# Nanobody substitutions against a stress-response A/B barrel protein

The nanobody covered a helical surface and a neighbouring strand on its target, a stress-response A/B barrel domain-containing protein from leotiomyceta. Charged side chains bordered a hydrophobic patch there. All structures and binding changes described here were computed predictions, with no laboratory measurement behind them.

Target sequence: MTVTHIVLFAFKKDAQPSDVKDACVQMLALKDNCLHPTSGKPYIVSSQGGLNNSPEGMSDGHEHGFVVEFASVEDRDYYVHKDPSHTKFKDMVIPLVTGVKVVDFEAGVF

Starting nanobody: EVQLVESGGGLVQPGGSLTLSCAASGSISGIFRMAWYRQAPGKKRELVAGISIDGIISYMDSVKGRFTISRDNAKNSVYLQMNSLRAEDTAVYYCAAFSLRGSRISTYWGQGTLVTVSS

Modelled complex:
Amino acid sequence: MTVTHIVLFAFKKDAQPSDVKDACVQMLALKDNCLHPTSGKPYIVSSQGGLNNSPEGMSDGHEHGFVVEFASVEDRDYYVHKDPSHTKFKDMVIPLVTGVKVVDFEAGVF
Amino acid sequence: EVQLVESGGGLVQPGGSLTLSCAASGSISGIFRMAWYRQAPGKKRELVAGISIDGIISYMDSVKGRFTISRDNAKNSVYLQMNSLRAEDTAVYYCAAFSLRGSRISTYWGQGTLVTVSS
């Protein structure tokens, strides 16, 4: 069952724009850099992200959003808990943010 | 607030070793990860190694196998054992602590300790 993984970043107001852009590029690069521990091959099905352009004013400072798709709960769990590329990415991004919101779901499961 | 006290920097020859230490004090209950970063002149600050309270460790590629991060949860301290040092490891090394409350992340930095690798 595919898992949709949604991440919203609230970058610090004083973060350099180049550091924010680099963090976004590195987030998208995880699709290529995160390798399955058995096959050694990329296991992220898709990844996309962008800057919030919603006019509703409901972002609470989380102006960069990403949607990542996994083929299984197992792949999502490996990504979250064990993947070394993802762990390095988190260490790069943590000092740049004041908040992160994460929501994961399987389509149609409420 | 979290205060970080660093020690252990200095001058060392290539191939030598240093141990860096960082002790956290203050409002430490929310800390979920501590890490070492470094910044060389003209370069961006970069992660060297990090460790979470549950023991998940990361290293940058160029230090893997040479550096070891460890933590003492009872003392709220992290250590970086740096072996086989190279000229490229020359930098100011910063301890960082990351605290989580709800969705909010607070970052605390030490003042930095200089490591110079020079023959």

Numbering is sequential along each chain, without an antibody scheme. At the start, binder R33, K44, D61 and R104 formed salt bridges with target D91, D19, K88 and D60, respectively. Aromatic binder residues covered target I94 and P95, while the CDR3 backbone paired with the strand. Each mutant was made from, and compared with, the baseline, meaning the best design so far.

## S103T/I105F

In CDR3, S103 and I105 made backbone hydrogen bonds to target V100 and T98, respectively, and S103 also touched target K101. The predicted effect of replacing both was negative. The mutant could not be placed reliably, so its contacts offered no explanation.

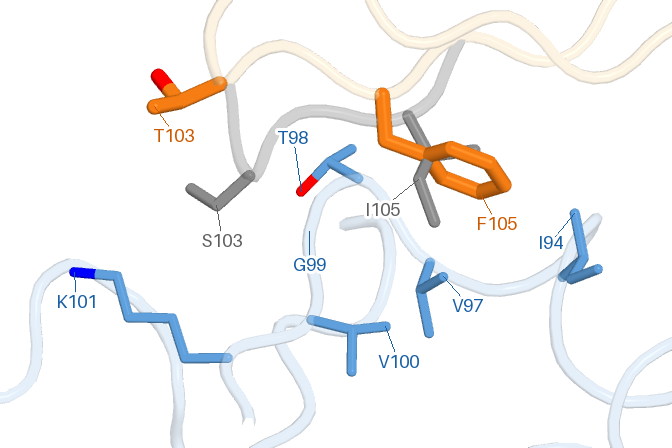
S103T/I105F overlaid on the baseline pose near target I94 and V97 to K101, with old side chains gray, new ones orange and target residues blue. Throughout, dashed lines are the polar contacts of just the one model drawn; a bond that most other predictions lack is treated as absent in the text.

## F98L/S103T/I105F

This mutant combined the same strand-facing pair with leucine in place of F98, which lay against target I94 and P95. Again the predicted effect was negative, and the binding mode was uncertain.

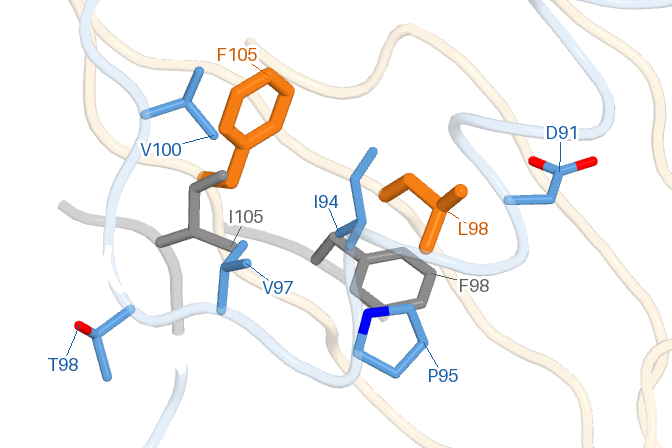
F98L and I105F with target D91, I94, P95, V97, T98 and V100.

## F98L/I105F

Here CDR3 lost a ring beside target I94 and P95 and gained one beside target T98, while keeping S103. The pair had a negative predicted effect. No dependable pose emerged, even without S103T.

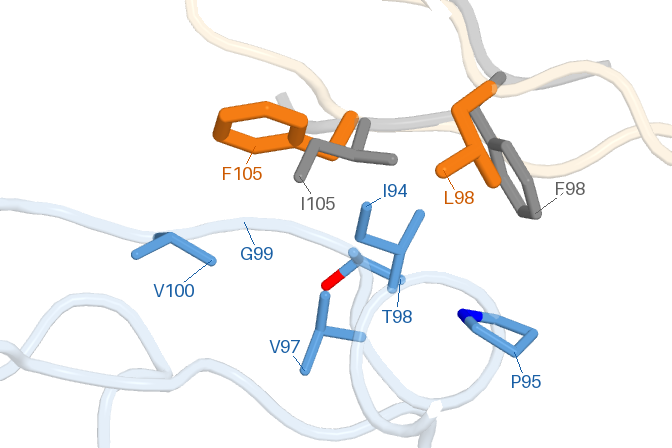
F98L/I105F overlaid on the baseline pose near target I94, P95 and V97 to V100.

## M34R/F98L

M34 in CDR1 had no lasting target contact, whereas F98 covered target I94 and P95. Substituting both gave a negative predicted effect and an unresolved pose. Position 34 usually points into a nanobody's core, so arginine may have disturbed the fold.

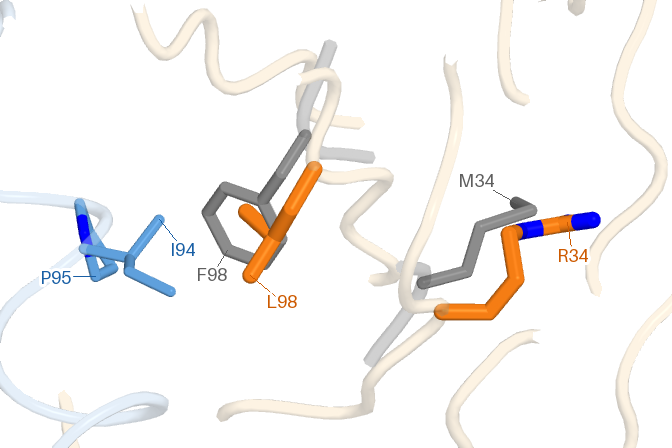
M34R/F98L with target I94 and P95.

## R104S/I105F

These substitutions removed the arginine paired with target D60 and enlarged its neighbour, which bonded to target T98. The predicted effect was negative, leaving the starting design as the baseline. Losing the salt bridge may have mattered, but the pose was too uncertain to tell.

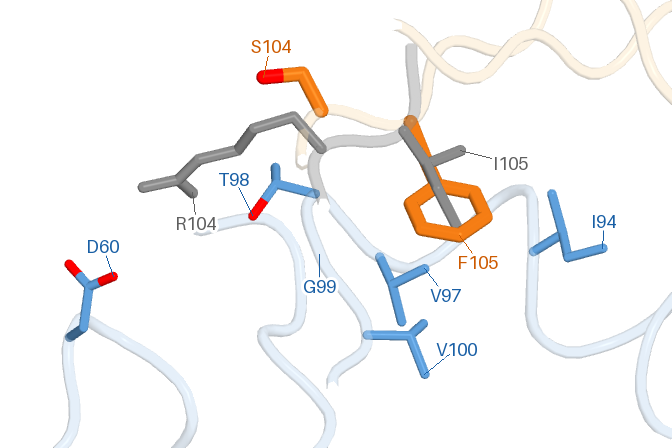
R104S/I105F with target D60, I94 and V97 to V100.

## S52G/S103T

S52 in CDR2 made no steady contact, while S103 lay at target V100 and K101. The predicted effect was strongly positive, and this mutant became the baseline.

T103 kept the serine's contacts, G52 did not engage the target, and binder S58 gained packing against target K88. Glycine may have let CDR2 settle against the helix, although neither substitution was tested alone.

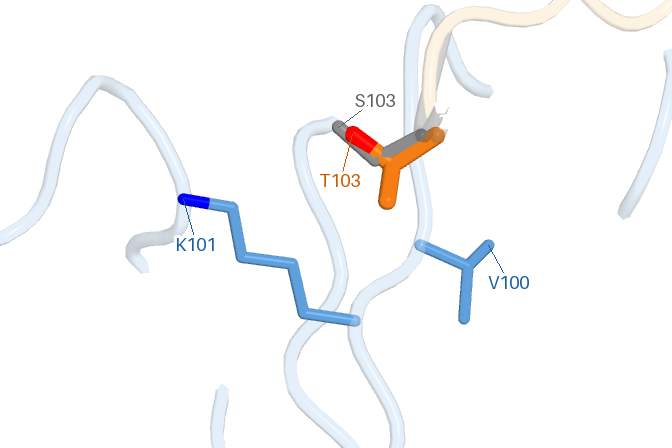
S103T beside target V100 and K101.

## I31V/I105F

I31 in CDR1 had no regular partner on the target, and I105 bonded to the backbone of target T98. Changing them produced a negative predicted effect.

F105 kept that bond and packed along target V97 to V100, but T103 lost its hold on target V100 and K101. Extra packing at one end of the strand apparently came at the expense of the other.

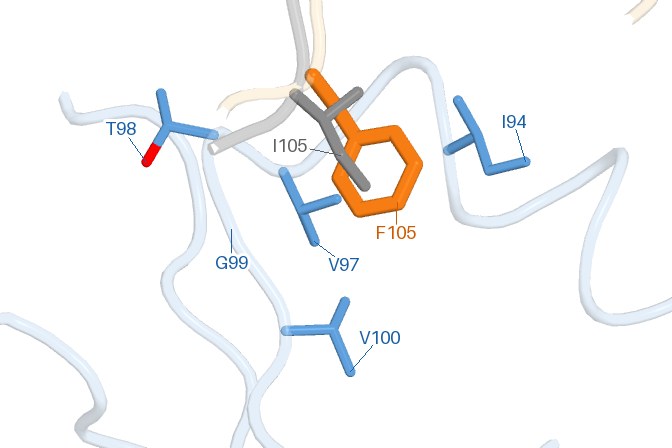
I105F with target I94 and V97 to V100.

## L100R/I105F/S106T

Of these CDR3 positions, only I105 consistently touched the target, at T98. Together the substitutions had a positive predicted effect, and all were carried forward.

F105 kept the backbone bond and packed against target I94, V97, G99 and V100, this time with T103's contacts intact. Binder I56 gained packing on target T87, and F98 replaced R33 in packing on target D91. R100 and T106 made no steady contacts, but may have helped the loop seat the ring between helix and strand.

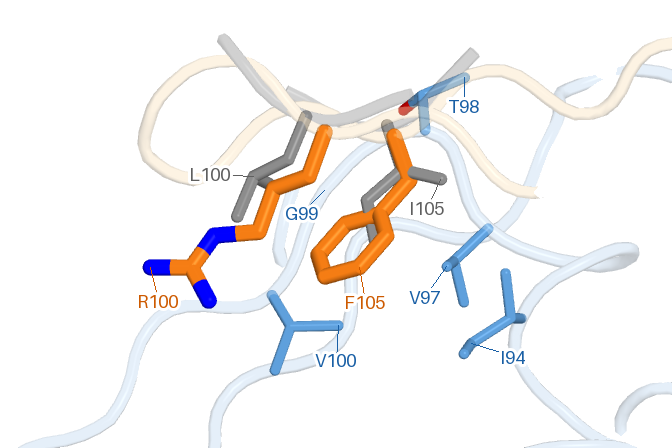
L100R and I105F with target I94 and V97 to V100.

## G30H/F98L

G30 in CDR1 lacked a stable contact, while F98 now touched target D91, I94 and P95. The predicted effect was positive, making this mutant the baseline.

L98 packed only on target I94, and H30 found no steady partner. However, R33 regained packing on target D91, and L47 reached target K88. The smaller leucine may have let its neighbours approach the helix, but it had also appeared in unfavourable mutants, so the benefit could have depended on the background or on H30.

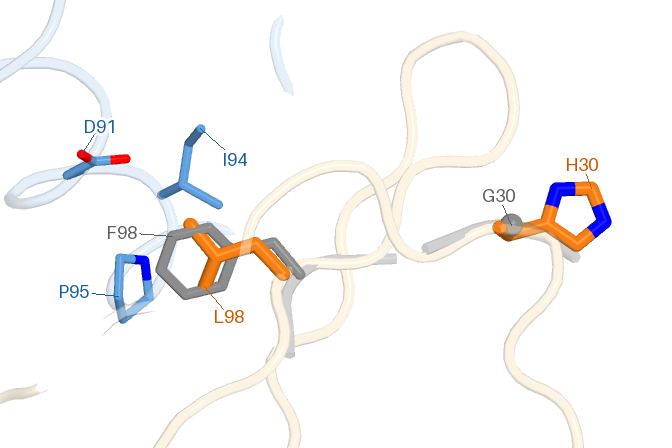
G30H/F98L with target D91, I94 and P95.

## L98V/T103G/F105T

This mutant shrank L98, on target I94; T103, on target V100 and K101; and F105, between helix and strand. A strongly negative predicted effect followed.

V98 still reached target I94, but G103 lost its contacts and T105 only grazed target T98. Contacts also shifted along the helix. The likeliest cause was CDR3 letting go of the strand.

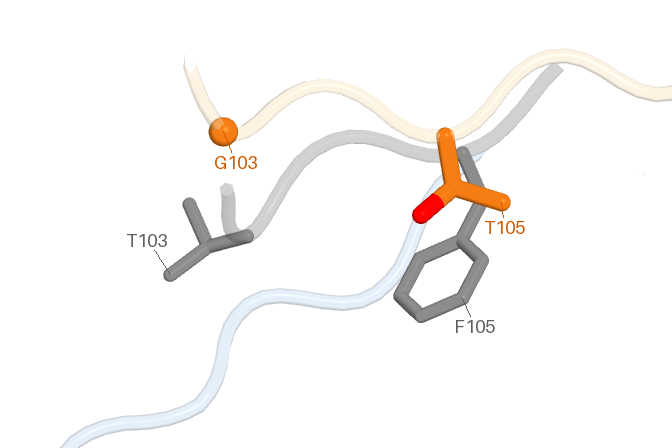
T103G and F105T, with the baseline binder overlaid on the mutant pose.

## R33D/L98W/R104L

R33 in CDR1 paired with target D91, L98 touched target I94, and R104 by now only brushed target D60, T98 and G99. Replacing them had a strongly negative predicted effect, with no trustworthy pose. Repulsion from target D91 and crowding by tryptophan were both plausible causes.

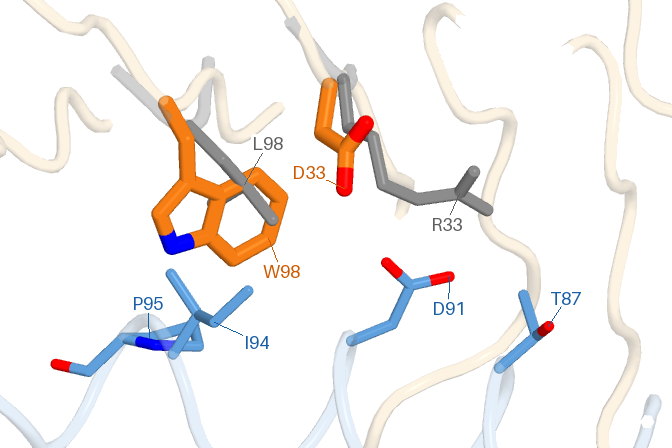
R33D and L98W overlaid on the baseline pose near target T87, D91, I94 and P95.

## R33D/T103V

The charge reversal opposite target D91 came here with valine replacing T103, which contacted target V100 and K101. The predicted effect was again strongly negative.

D33 formed a salt bridge with target K90 but sat near the like-charged target D91, which lost its hydrogen bond from binder S58. V103 kept the backbone bond without the packing on target K101. The charge clash seemed the likelier problem, though it was not isolated.

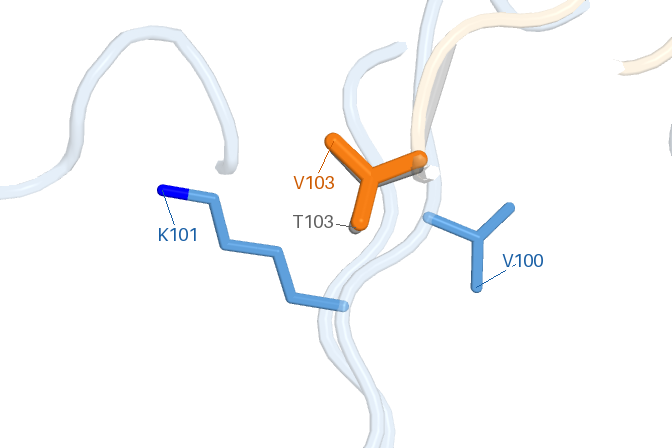
T103V beside target V100 and K101.

## G50K/F105T

G50 in CDR2 lay just within reach of target D91, and F105 spanned target I94 and the strand. For this pair, the predicted effect was strongly negative and the pose undetermined. Lysine may not have fitted where glycine sat, and threonine probably could not replace the ring's packing.

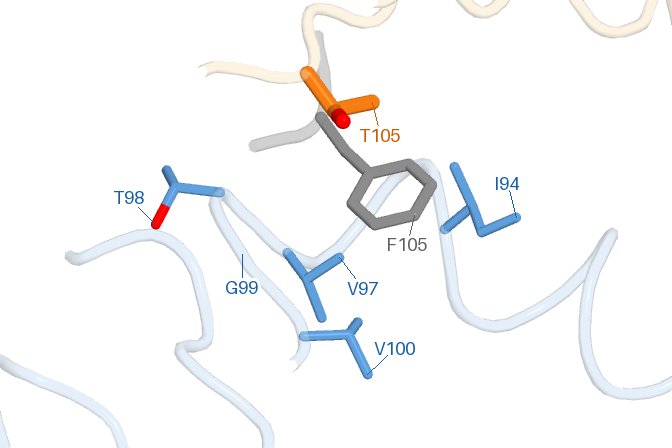
F105T overlaid on the baseline pose near target I94 and V97 to V100.

## Y59V/F105P

Y59 in CDR2 skimmed target K88, while F105 supplied packing and a backbone bond to target T98. The substitutions gave a large negative predicted effect.

V59 remained marginal. P105 still touched the strand but lost the bond, consistent with proline's lack of an amide hydrogen. Neither P105 nor F32 packed on target I94, and T103 lost target K101.

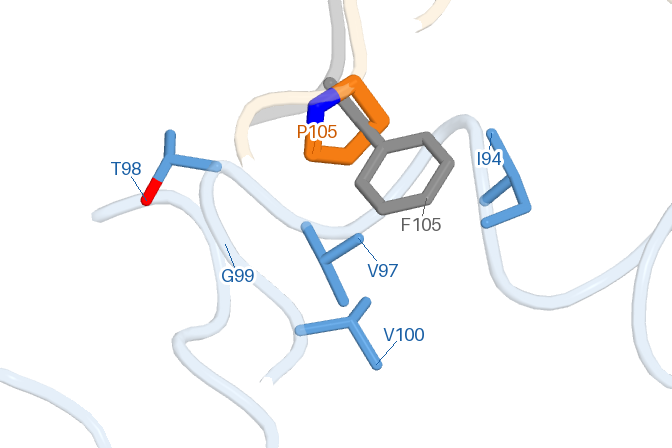
F105P with target I94 and V97 to V100.

## G50D/Y59S/R104G

The old residues made only glancing contacts: G50 with target D91, Y59 with target K88, and R104 with target D60 and the strand. The predicted effect was strongly negative, and no convincing complex emerged. Aspartate may have crowded or repelled target D91, while glycine may have loosened CDR3.

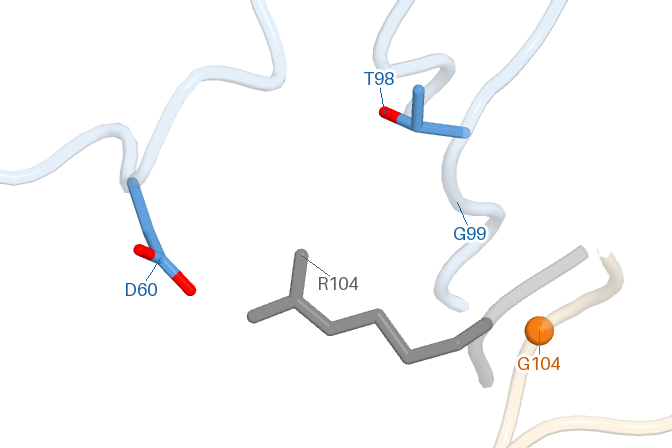
R104G overlaid on the baseline pose near target D60, T98 and G99.

## F32W/I56L/T103N

F32 rested on target I94, I56 on target T87, and T103 on target V100 and K101. The predicted effect was about neutral, so the baseline stayed.

W32 kept target I94 and added target K90, and L56 kept target T87. N103 retained the backbone bond but not the packing on target K101, suggesting that this packing was dispensable or compensated for.

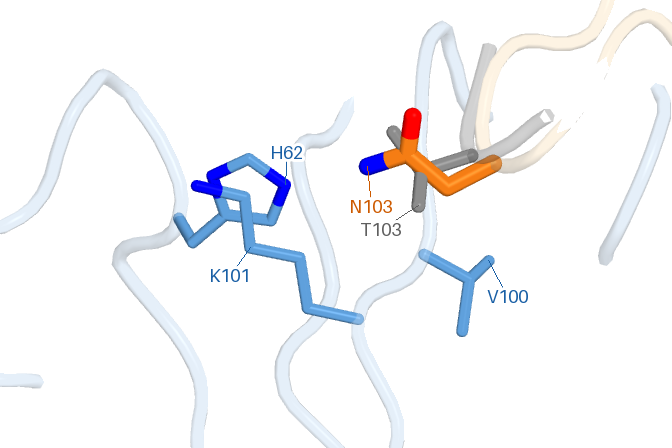
T103N with target H62, V100 and K101.

## T103Y/T107L

Larger side chains replaced T103, at target V100 and K101, and T107, at target P95. Their predicted effect was strongly negative. Either site may have lacked room, but without a reliable pose the cause stayed open.

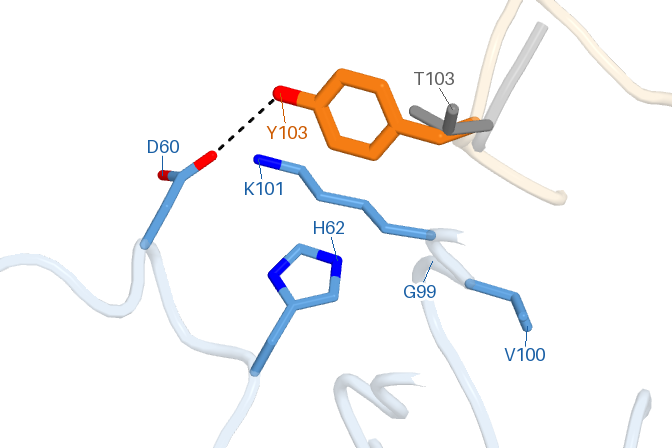
T103Y with target D60, H62 and G99 to K101.

## G50A/S58T/F105I

G50 grazed target D91, S58 hydrogen-bonded to it while touching target T87 and K88, and F105 linked target I94 to the strand. This combination had a large negative predicted effect.

A50 remained marginal, and T58 and I105 kept their hydrogen bonds. However, T58 lost target T87, I105 lost target I94 and V100, and L47 lost target K88. Hydrogen bonds apparently did not suffice without the surrounding packing.

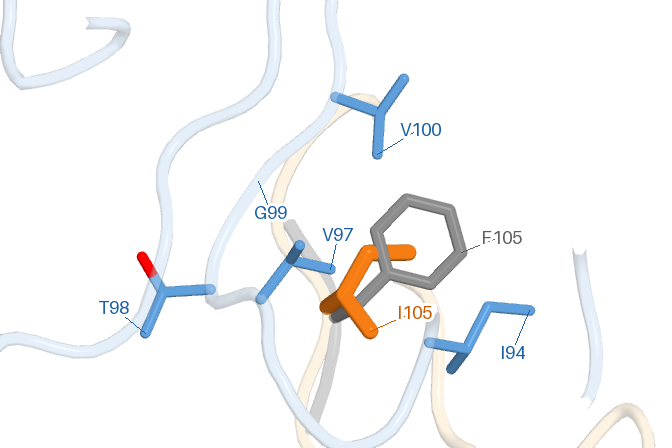
F105I with target I94 and V97 to V100.

## G30H/S52G/F98L/L100R/S103T/I105F/S106T

The best design overall carried these substitutions, and their combined predicted effect relative to the start was strongly positive. Its interface was modelled with confidence.

Final nanobody: EVQLVESGGGLVQPGGSLTLSCAASGSISHIFRMAWYRQAPGKKRELVAGIGIDGIISYMDSVKGRFTISRDNAKNSVYLQMNSLRAEDTAVYYCAALSRRGTRFTTYWGQGTLVTVSS

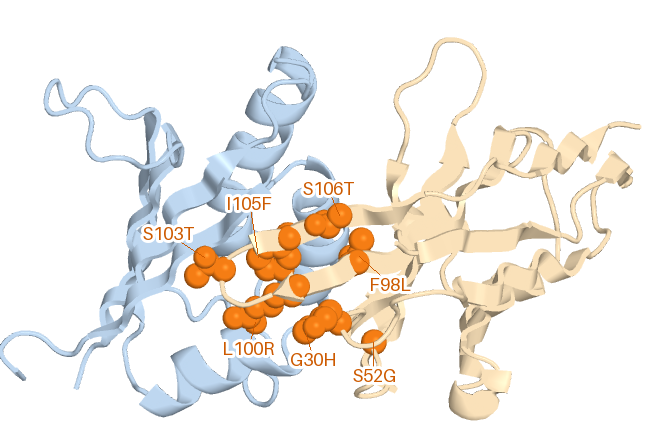
The whole final complex, with the target pale blue, the binder pale orange and side chains that differ from the start as orange spheres.

## What this target wants from a binder

On the helix, the predictions favoured complementary polar groups: binder R33 and S58 at target D91, binder Y37 at that residue's backbone, and binder D61 opposite target K88. Binder K44 also paired with target D19. Target I94 suited hydrophobic partners, namely an aromatic residue at binder position 32 and, in the final background, leucine at 98. Binder Y37, T107 and W109 covered target P95, although the framework contacts were never varied.

Along the strand, the predictions favoured backbone bonds from binder positions 103 and 105. Position 103 suited a modest polar side chain such as threonine or asparagine. Position 105 suited a phenylalanine reaching target I94, but that ring featured in a gain only with L100R/S106T on the S52G/S103T background. Those substitutions are best kept together, as are G30H and F98L.

The predictions disfavoured mutants with acidic residues near target D91, replacements for binder G50, glycine or tyrosine at 103, or threonine, proline or isoleucine in place of the established F105. Every mutant combined substitutions, so these single-position preferences remain inferences.